Student: The target is a HIT family protein, with this sequence: MATIFTKIINGEIPGTFVYQDDVCVAFLDVSPMTEGHTMVVPREEISHWIDADQDLLDHLMAVARQIGRAQQEALDCERIGLLVVGYEVPHLHIHVLPTNSMDDFDISDRAPMQTPEQLAGPAEKIRRALERKS

The starting minibinder is: SAEKLIEFFVEAAEIRYGKTELAKRQIELFAKFAREGVAERAGEFTEAELVKAVNRIAPHMVEALENEEDYSEDEVRDIVEDVFDEVEAERNQ

Structure prediction before any mutation:
Amino acid sequence: MATIFTKIINGEIPGTFVYQDDVCVAFLDVSPMTEGHTMVVPREEISHWIDADQDLLDHLMAVARQIGRAQQEALDCERIGLLVVGYEVPHLHIHVLPTNSMDDFDISDRAPMQTPEQLAGPAEKIRRALERKS
Amino acid sequence: SAEKLIEFFVEAAEIRYGKTELAKRQIELFAKFAREGVAERAGEFTEAELVKAVNRIAPHMVEALENEEDYSEDEVRDIVEDVFDEVEAERNQ
Repeated sequence: MATIFTKIINGEIPGTFVYQDDVCVAFLDVSPMTEGHTMVVPREEISHWIDADQDLLDHLMAVARQIGRAQQEALDCERIGLLVVGYEVPHLHIHVLPTNSMDDFDISDRAPMQTPEQLAGPAEKIRRALERKS
Repeated sequence: SAEKLIEFFVEAAEIRYGKTELAKRQIELFAKFAREGVAERAGEFTEAELVKAVNRIAPHMVEALENEEDYSEDEVRDIVEDVFDEVEAERNQ
């Protein structure tokens, strides 16, 4: 059975995308730990990140770095955090987080689930930074 | 589409909140009445208006789940129908 991320990737349900290529996508987390919290997700459905091919991991990290640079340019944050967890959705995803303190890594303090309309502003800022259109 | 947006909120809510039978029931009720409301108005509302309504229903479901509310079927129906009424009232005038 396809994961929720595969359904988002296939357009079966909506996602708030900021990046796409042949290998992976990036879209906003709907229960963000911080404004602009983004996930980098391979199109290939792999449950645990340590089982992914090295070339895939290299690509995912390269995209995560691009997203993080865009976030730091577009949003008011000191550092970009990374998390790979996988207990809720068994589909490899790298969390890329704009952060200002250790408190931003408290999963129990995530925002309630948000709508695409609420996510549109942060997404647009990240997209513009990725495209450098200012 | 409104139907895809309902599916998204249902699946996301099940992942975040769906550990208890109370939460599963609340998600099922909100999904049921959102789908019925969309279907009932498909010939009357534009797709944008249906999406608007679903985007407003979702916060009510989230609040219910966060607060561990045990709304009855009638209570959820009224919450959802009030949202559709609000959207309808905003269309004109």

Tutor: Every structure and binding outcome we discuss is a computational prediction, and none is an experimental measurement.

Student: What comes of the first step, E7F with E11M in the binder's first helix?

Tutor: The calculation strongly disfavors it, so the starting design remains the current lead. Binder E7 rests against target I13, while E11 touches target I4 and forms a salt bridge with K7. Both acids become hydrophobic, and the variant cannot be placed reliably on the target, leaving no new contacts to show which replacement hurts.

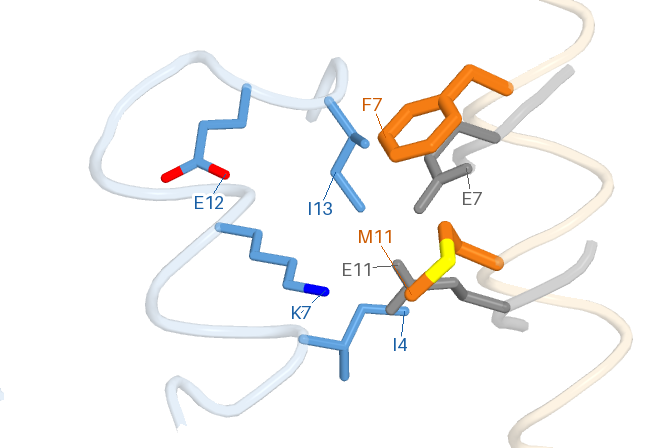
E7F and E11M near target I4, K7, E12 and I13, with old side chains gray, new ones orange and target residues blue. Only one of the repeated predictions is pictured each time, with dashes for its possible hydrogen bonds; a bond that most other predictions lack is treated as absent in the text.

Student: What about F9Y and R16I, in the same helix?

Tutor: They give a much better predicted binder, which becomes the current lead. Binder R16 hydrogen-bonds to target S31 and the A111 backbone, but sits near the target's positive R110. I16 instead lies against S31 and M113, plausibly relieving charge repulsion. The ring at binder position 9 shifts from target M113 and T115 to T115 and P116. Binder Y17 also gains a hydrogen bond to the M113 backbone, while L5 loses contact with P116. Neither replacement can take the credit alone.

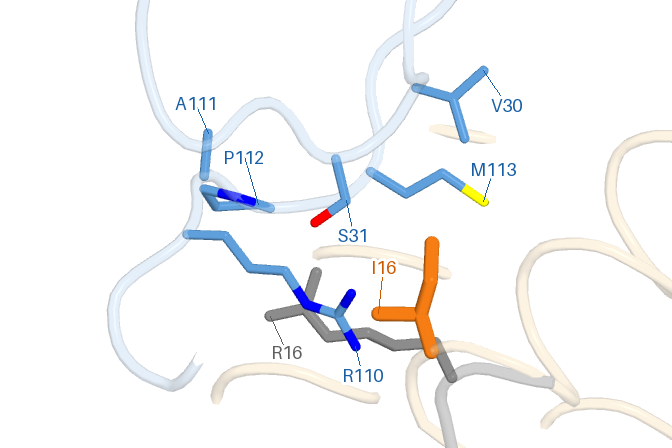
R16I beside target S31, R110, A111 and M113.

Student: How do K4E and Y9L fare, again in helix 1?

Tutor: The pair is heavily disfavored, with no dependable bound structure. In the current lead, K4 hydrogen-bonds to the target's G11 backbone and touches E12. Glutamate cannot donate that bond and may repel E12, while leucine removes the ring that meets target T115 and P116.

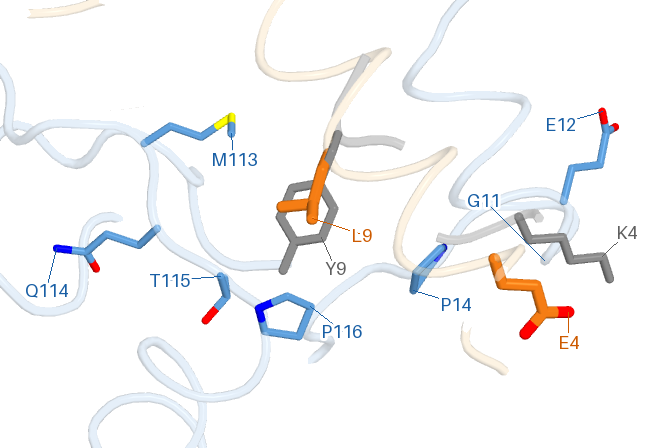
K4E and Y9L with target G11, E12, T115 and P116.

Student: And I16R, together with N55F in helix 3?

Tutor: That is a far poorer predicted binder, and its position on the target is uncertain. Binder I16 contacts target S31 and M113, and restoring arginine may restore the repulsion from R110. Binder N55 only grazes target T115 and P116, but a large ring there could also interfere.

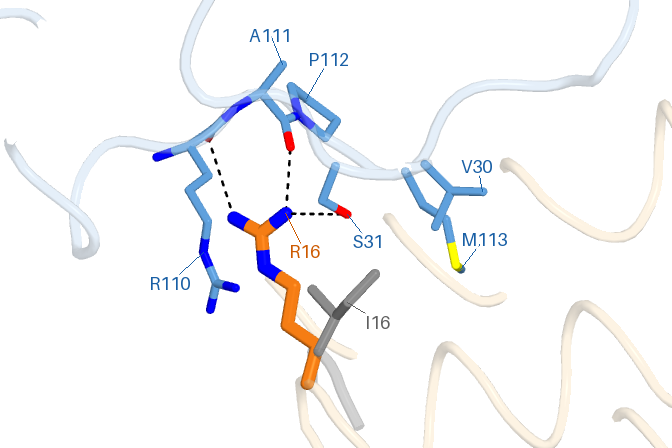
I16R among target S31, R110 and M113.

Student: What happens with Y17V in helix 1 and E66V in helix 3?

Tutor: The calculation strongly disfavors them and settles on no clear complex. Valine's side chain cannot make a hydrogen bond like the one from binder Y17 to the target's M113 backbone. It may also be too short to replace binder E66 against target P112.

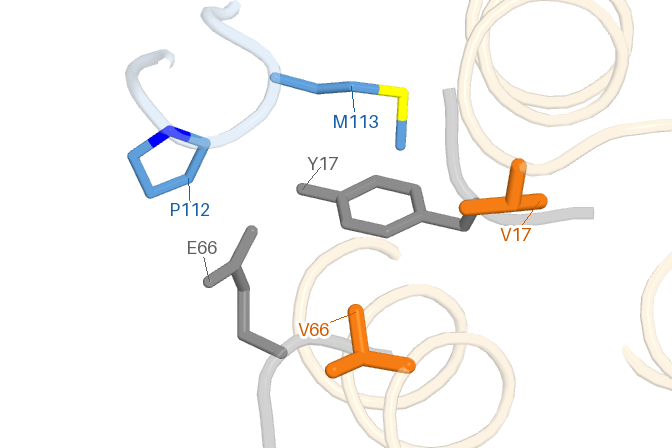
Y17V and E66V near target P112 and M113.

Student: Suppose Y17I is paired with V62I, in helix 3.

Tutor: The result is a much poorer predicted binder, without a trustworthy placement. It gives up the tyrosine that bonds to target M113 and enlarges binder V62, which touches that same methionine. Either the lost bond or crowding could be responsible.

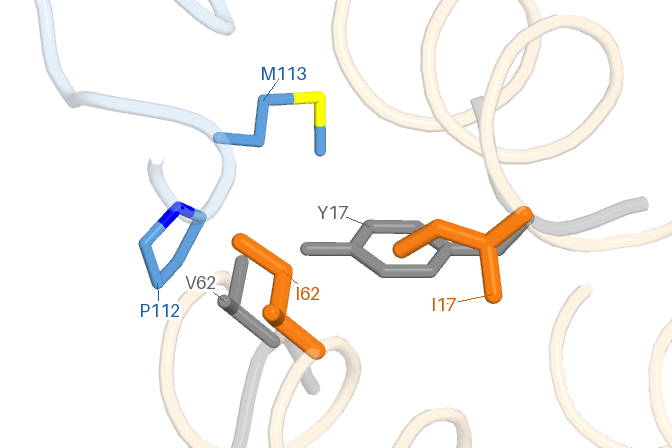
V62I and Y17I beside target P112 and M113.

Student: What do K4E and E11D do in helix 1?

Tutor: They are strongly disfavored, and no reliable contacts emerge. Aspartate keeps the charge of binder E11 but has less reach toward target I4 and K7. K4E again removes the donor to target G11 and puts an acid near E12. That makes it a suspect, though neither step isolates it.

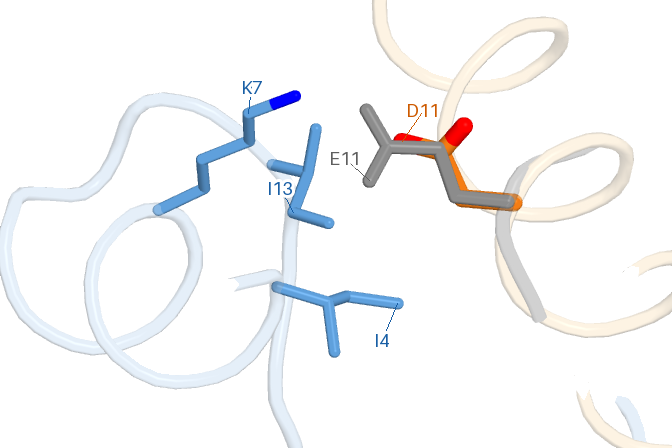
E11D with target I4, K7 and I13.

Student: How about Y9F, with E86S in helix 4?

Tutor: This is a poorer predicted binder, so the current lead keeps Y9. F9 retains contact with target T115 and P116 and adds M113, while binder position 86 has no consistent target contact before or after. The contacts do not explain the decline.

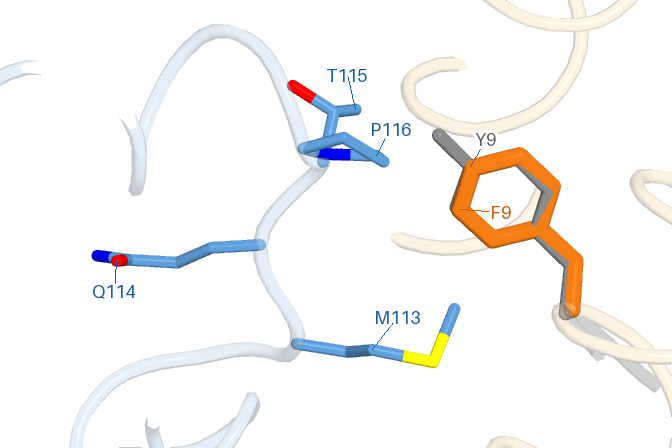
Y9F alongside target M113, Q114, T115 and P116.

Student: What follows from A13F in helix 1 and E66H in helix 3?

Tutor: A much poorer predicted binder, with no well-defined way of docking. The binder's small A13 lies against target M113, where a phenyl ring may not fit. Histidine also changes the side chain facing target P112, so the cause stays open.

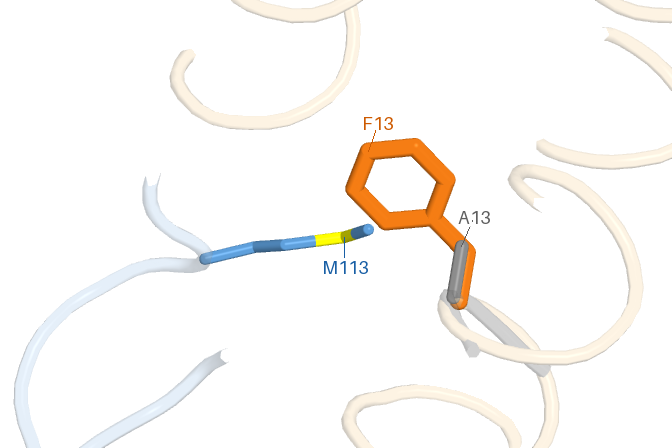
A13F next to target M113.

Student: And E7Q with Y17I, both in helix 1?

Tutor: The calculation disfavors this by a wide margin and leaves the complex unresolved. In the current lead, E7 touches target I13 and also forms a salt bridge with K7. Glutamine removes that charge, and isoleucine again displaces the tyrosine bonded to the target's M113 backbone.

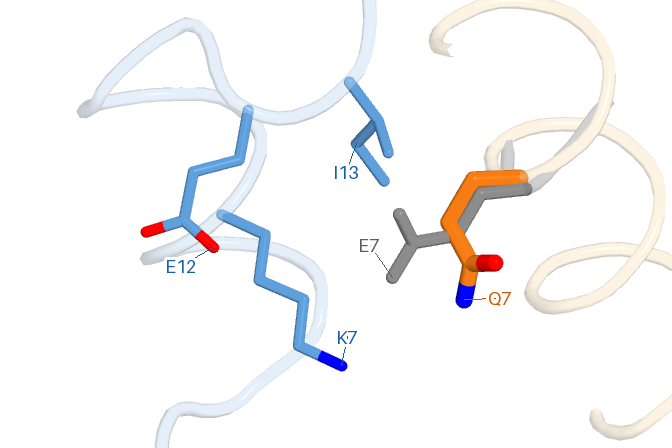
E7Q near target K7, E12 and I13.

Student: Where do E11R and N55Y leave the design?

Tutor: Far poorer as a predicted binder, with no convincing placement. Arginine turns the binder's salt bridge partner for target K7 into a like charge, which probably repels it. Tyrosine adds bulk where binder N55 only brushes target T115 and P116.

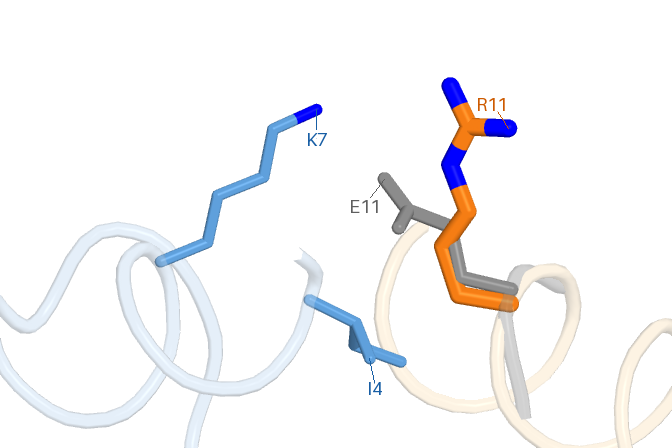
E11R beside target I4 and K7.

Student: What about E11L, with P59L in helix 3?

Tutor: The calculation favors it, and both replacements enter the current lead. Binder L11 keeps the contact with target I4 but gives up K7, so that salt bridge is dispensable here. Binder L59 meets target T115 as proline does, and Y9 loses contact with P116. Leucine may suit the hydrophobic I4, and replacing proline may steady helix 3, but the two effects cannot be separated.

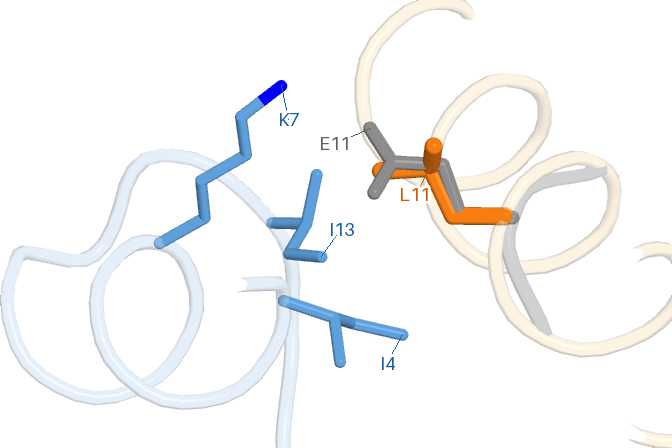
E11L with target I4, K7 and I13.

Student: How do N55H and V62L do, both in helix 3?

Tutor: They make a much poorer predicted binder, whose bound arrangement is unclear. Binder V62 sits against target M113, and the longer leucine may fit badly there. Histidine, replacing a residue that only skims target T115 and P116, could contribute too.

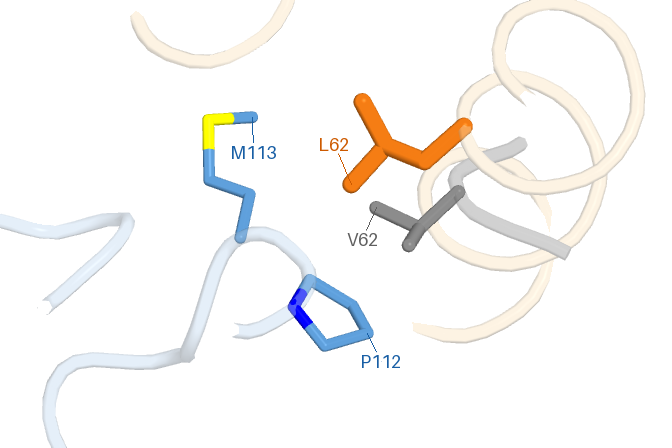
V62L near target P112 and M113.

Student: Back in helix 1, what of Y9R and L11F?

Tutor: That step is strongly disfavored, and yields no credible complex. Arginine puts a flexible, charged chain where binder Y9 lies over target M113 and T115. Phenylalanine may be too bulky for the place binder L11 occupies against target I4.

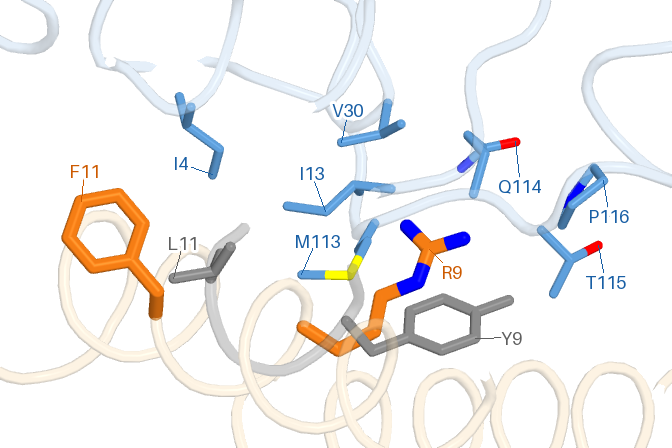
Y9R and L11F with target I4, I13, M113 and T115.

Student: And L59M with E66A, in helix 3?

Tutor: Together they give a far poorer predicted binder that cannot be positioned with confidence. Methionine is more flexible than the leucine facing target T115, and alanine probably falls short of target P112, which binder E66 reaches. Either could loosen this end of the interface.

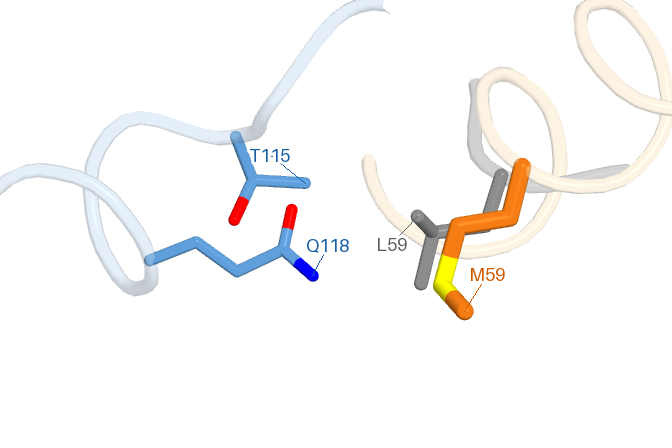
L59M beside target T115 and Q118.

Student: What does E7L do alongside Y71P, in a binder loop?

Tutor: The pair yields a better predicted binder and is carried forward as the current lead. Binder L7 keeps the contact with target I13 and loses the salt bridge to K7, while binder L11 gains a contact with that lysine. A more continuous hydrophobic face may be the benefit. Position 71 has no lasting target contact either way, though proline could help by stiffening the loop.

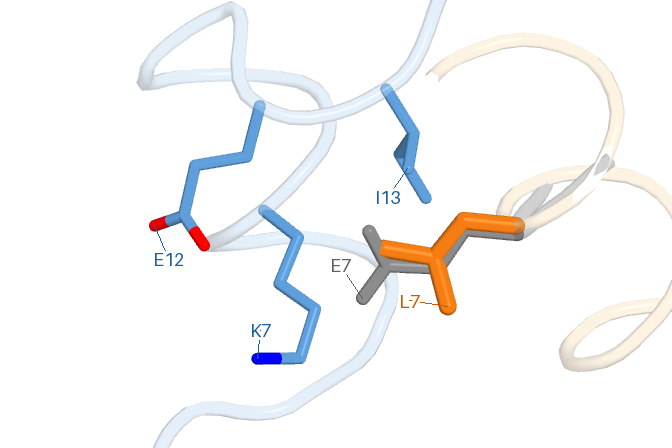
E7L among target K7, E12 and I13.

Student: How does the loop replacement K19Y fare with E66M?

Tutor: It is heavily disfavored. Binder K19 has no regular partner on the target, and Y19 only brushes E88 and R110. Binder M66 touches target P112 just as glutamate does. These contacts leave so large a drop unexplained.

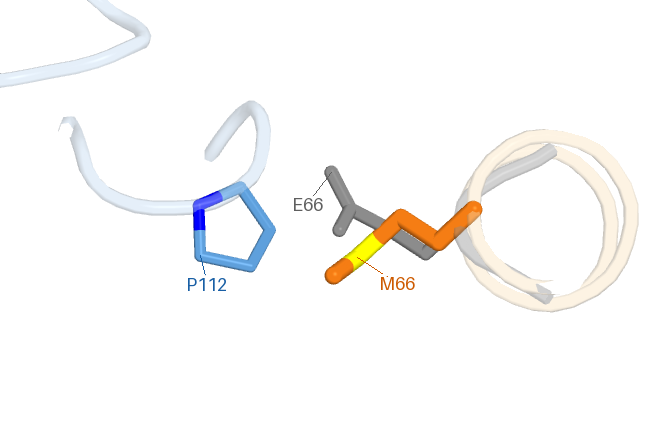
E66M next to target P112.

Student: What about L7M and A12L, in helix 1?

Tutor: The variant is a poorer predicted binder, and the current lead stands. M7 still meets target I13. Binder A12 lightly touches target I4, V30 and M113, whereas L12 sits firmly against I4 and V30. Binder F8 gains target P116 and L11 gains I13, but K4 loses E12. The larger side chain may shift the helix; added contact need not mean a better fit.

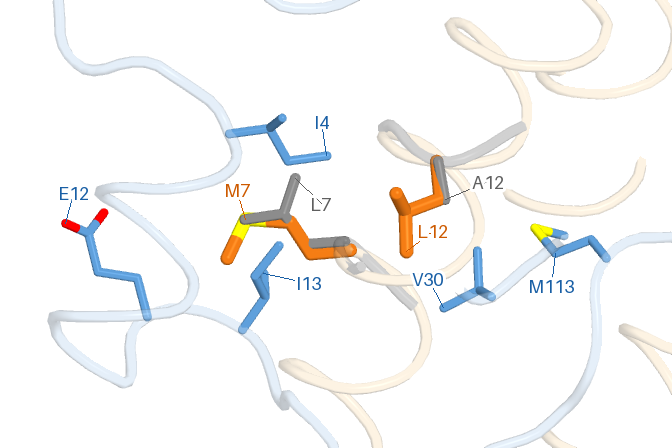
A12L and L7M with target I4, I13, V30 and M113.

Student: And F8N in helix 1, with V62Y?

Tutor: The calculation strongly disfavors them, finding no reliable binding mode. Binder F8 covers the target's hydrophobic I13, P14 and V30, a patch that a small, polar asparagine probably suits poorly. Tyrosine may also crowd target M113, where binder V62 fits.

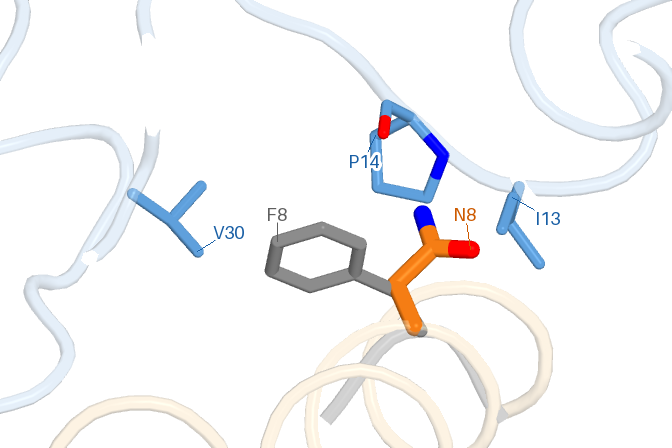
F8N, overlaid on the earlier design's pose, near target I13, P14 and V30.

Student: Which design comes out best overall?

Tutor: The one carrying E7L, F9Y, E11L, R16I, P59L and Y71P. It is a far better predicted binder than the start, with a confidently modelled interface. Its sequence is: SAEKLILFYVLAAEIIYGKTELAKRQIELFAKFAREGVAERAGEFTEAELVKAVNRIALHMVEALENEEDPSEDEVRDIVEDVFDEVEAERNQ

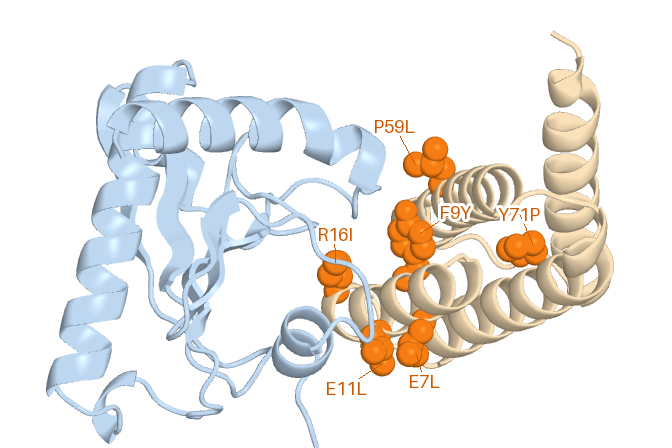
The whole final complex, with the target pale blue, the binder pale orange and side chains that differ from the start as orange spheres.

Student: So what does this target want from a binder?

Tutor: The predictions favor a largely hydrophobic face on helix 1. Leucines at binder positions 7 and 11 cover target I13, I4 and K7. The ring of F8 meets target I13, P14 and V30, and I15 meets I4, E88 and V89. Binder L5, Y9, the small A13 and the uncharged I16 line the target's stretch from M113 to P116, with I16 also reaching S31. Binder K4 and Y17 add hydrogen bonds to the target backbone at G11 and M113. From helix 3, L59, the compact V62 and E66 rest against target T115, M113 and P112, respectively.

The disfavored designs suggest avoiding an acid at binder position 4, arginine at 9, 11 or 16, extra bulk at 12, 13, 55 or 62, and the loss of F8, Y17 or E66. Hydrophobicity alone is not enough, since designs with phenylalanine or methionine at 7 or 11 are disfavored. Every replacement comes paired with another, so each rule is an inference. Overall, the predictions favor moderately sized nonpolar side chains around the existing aromatic ones, with both backbone hydrogen bonds kept and no positive charge facing target K7 or R110.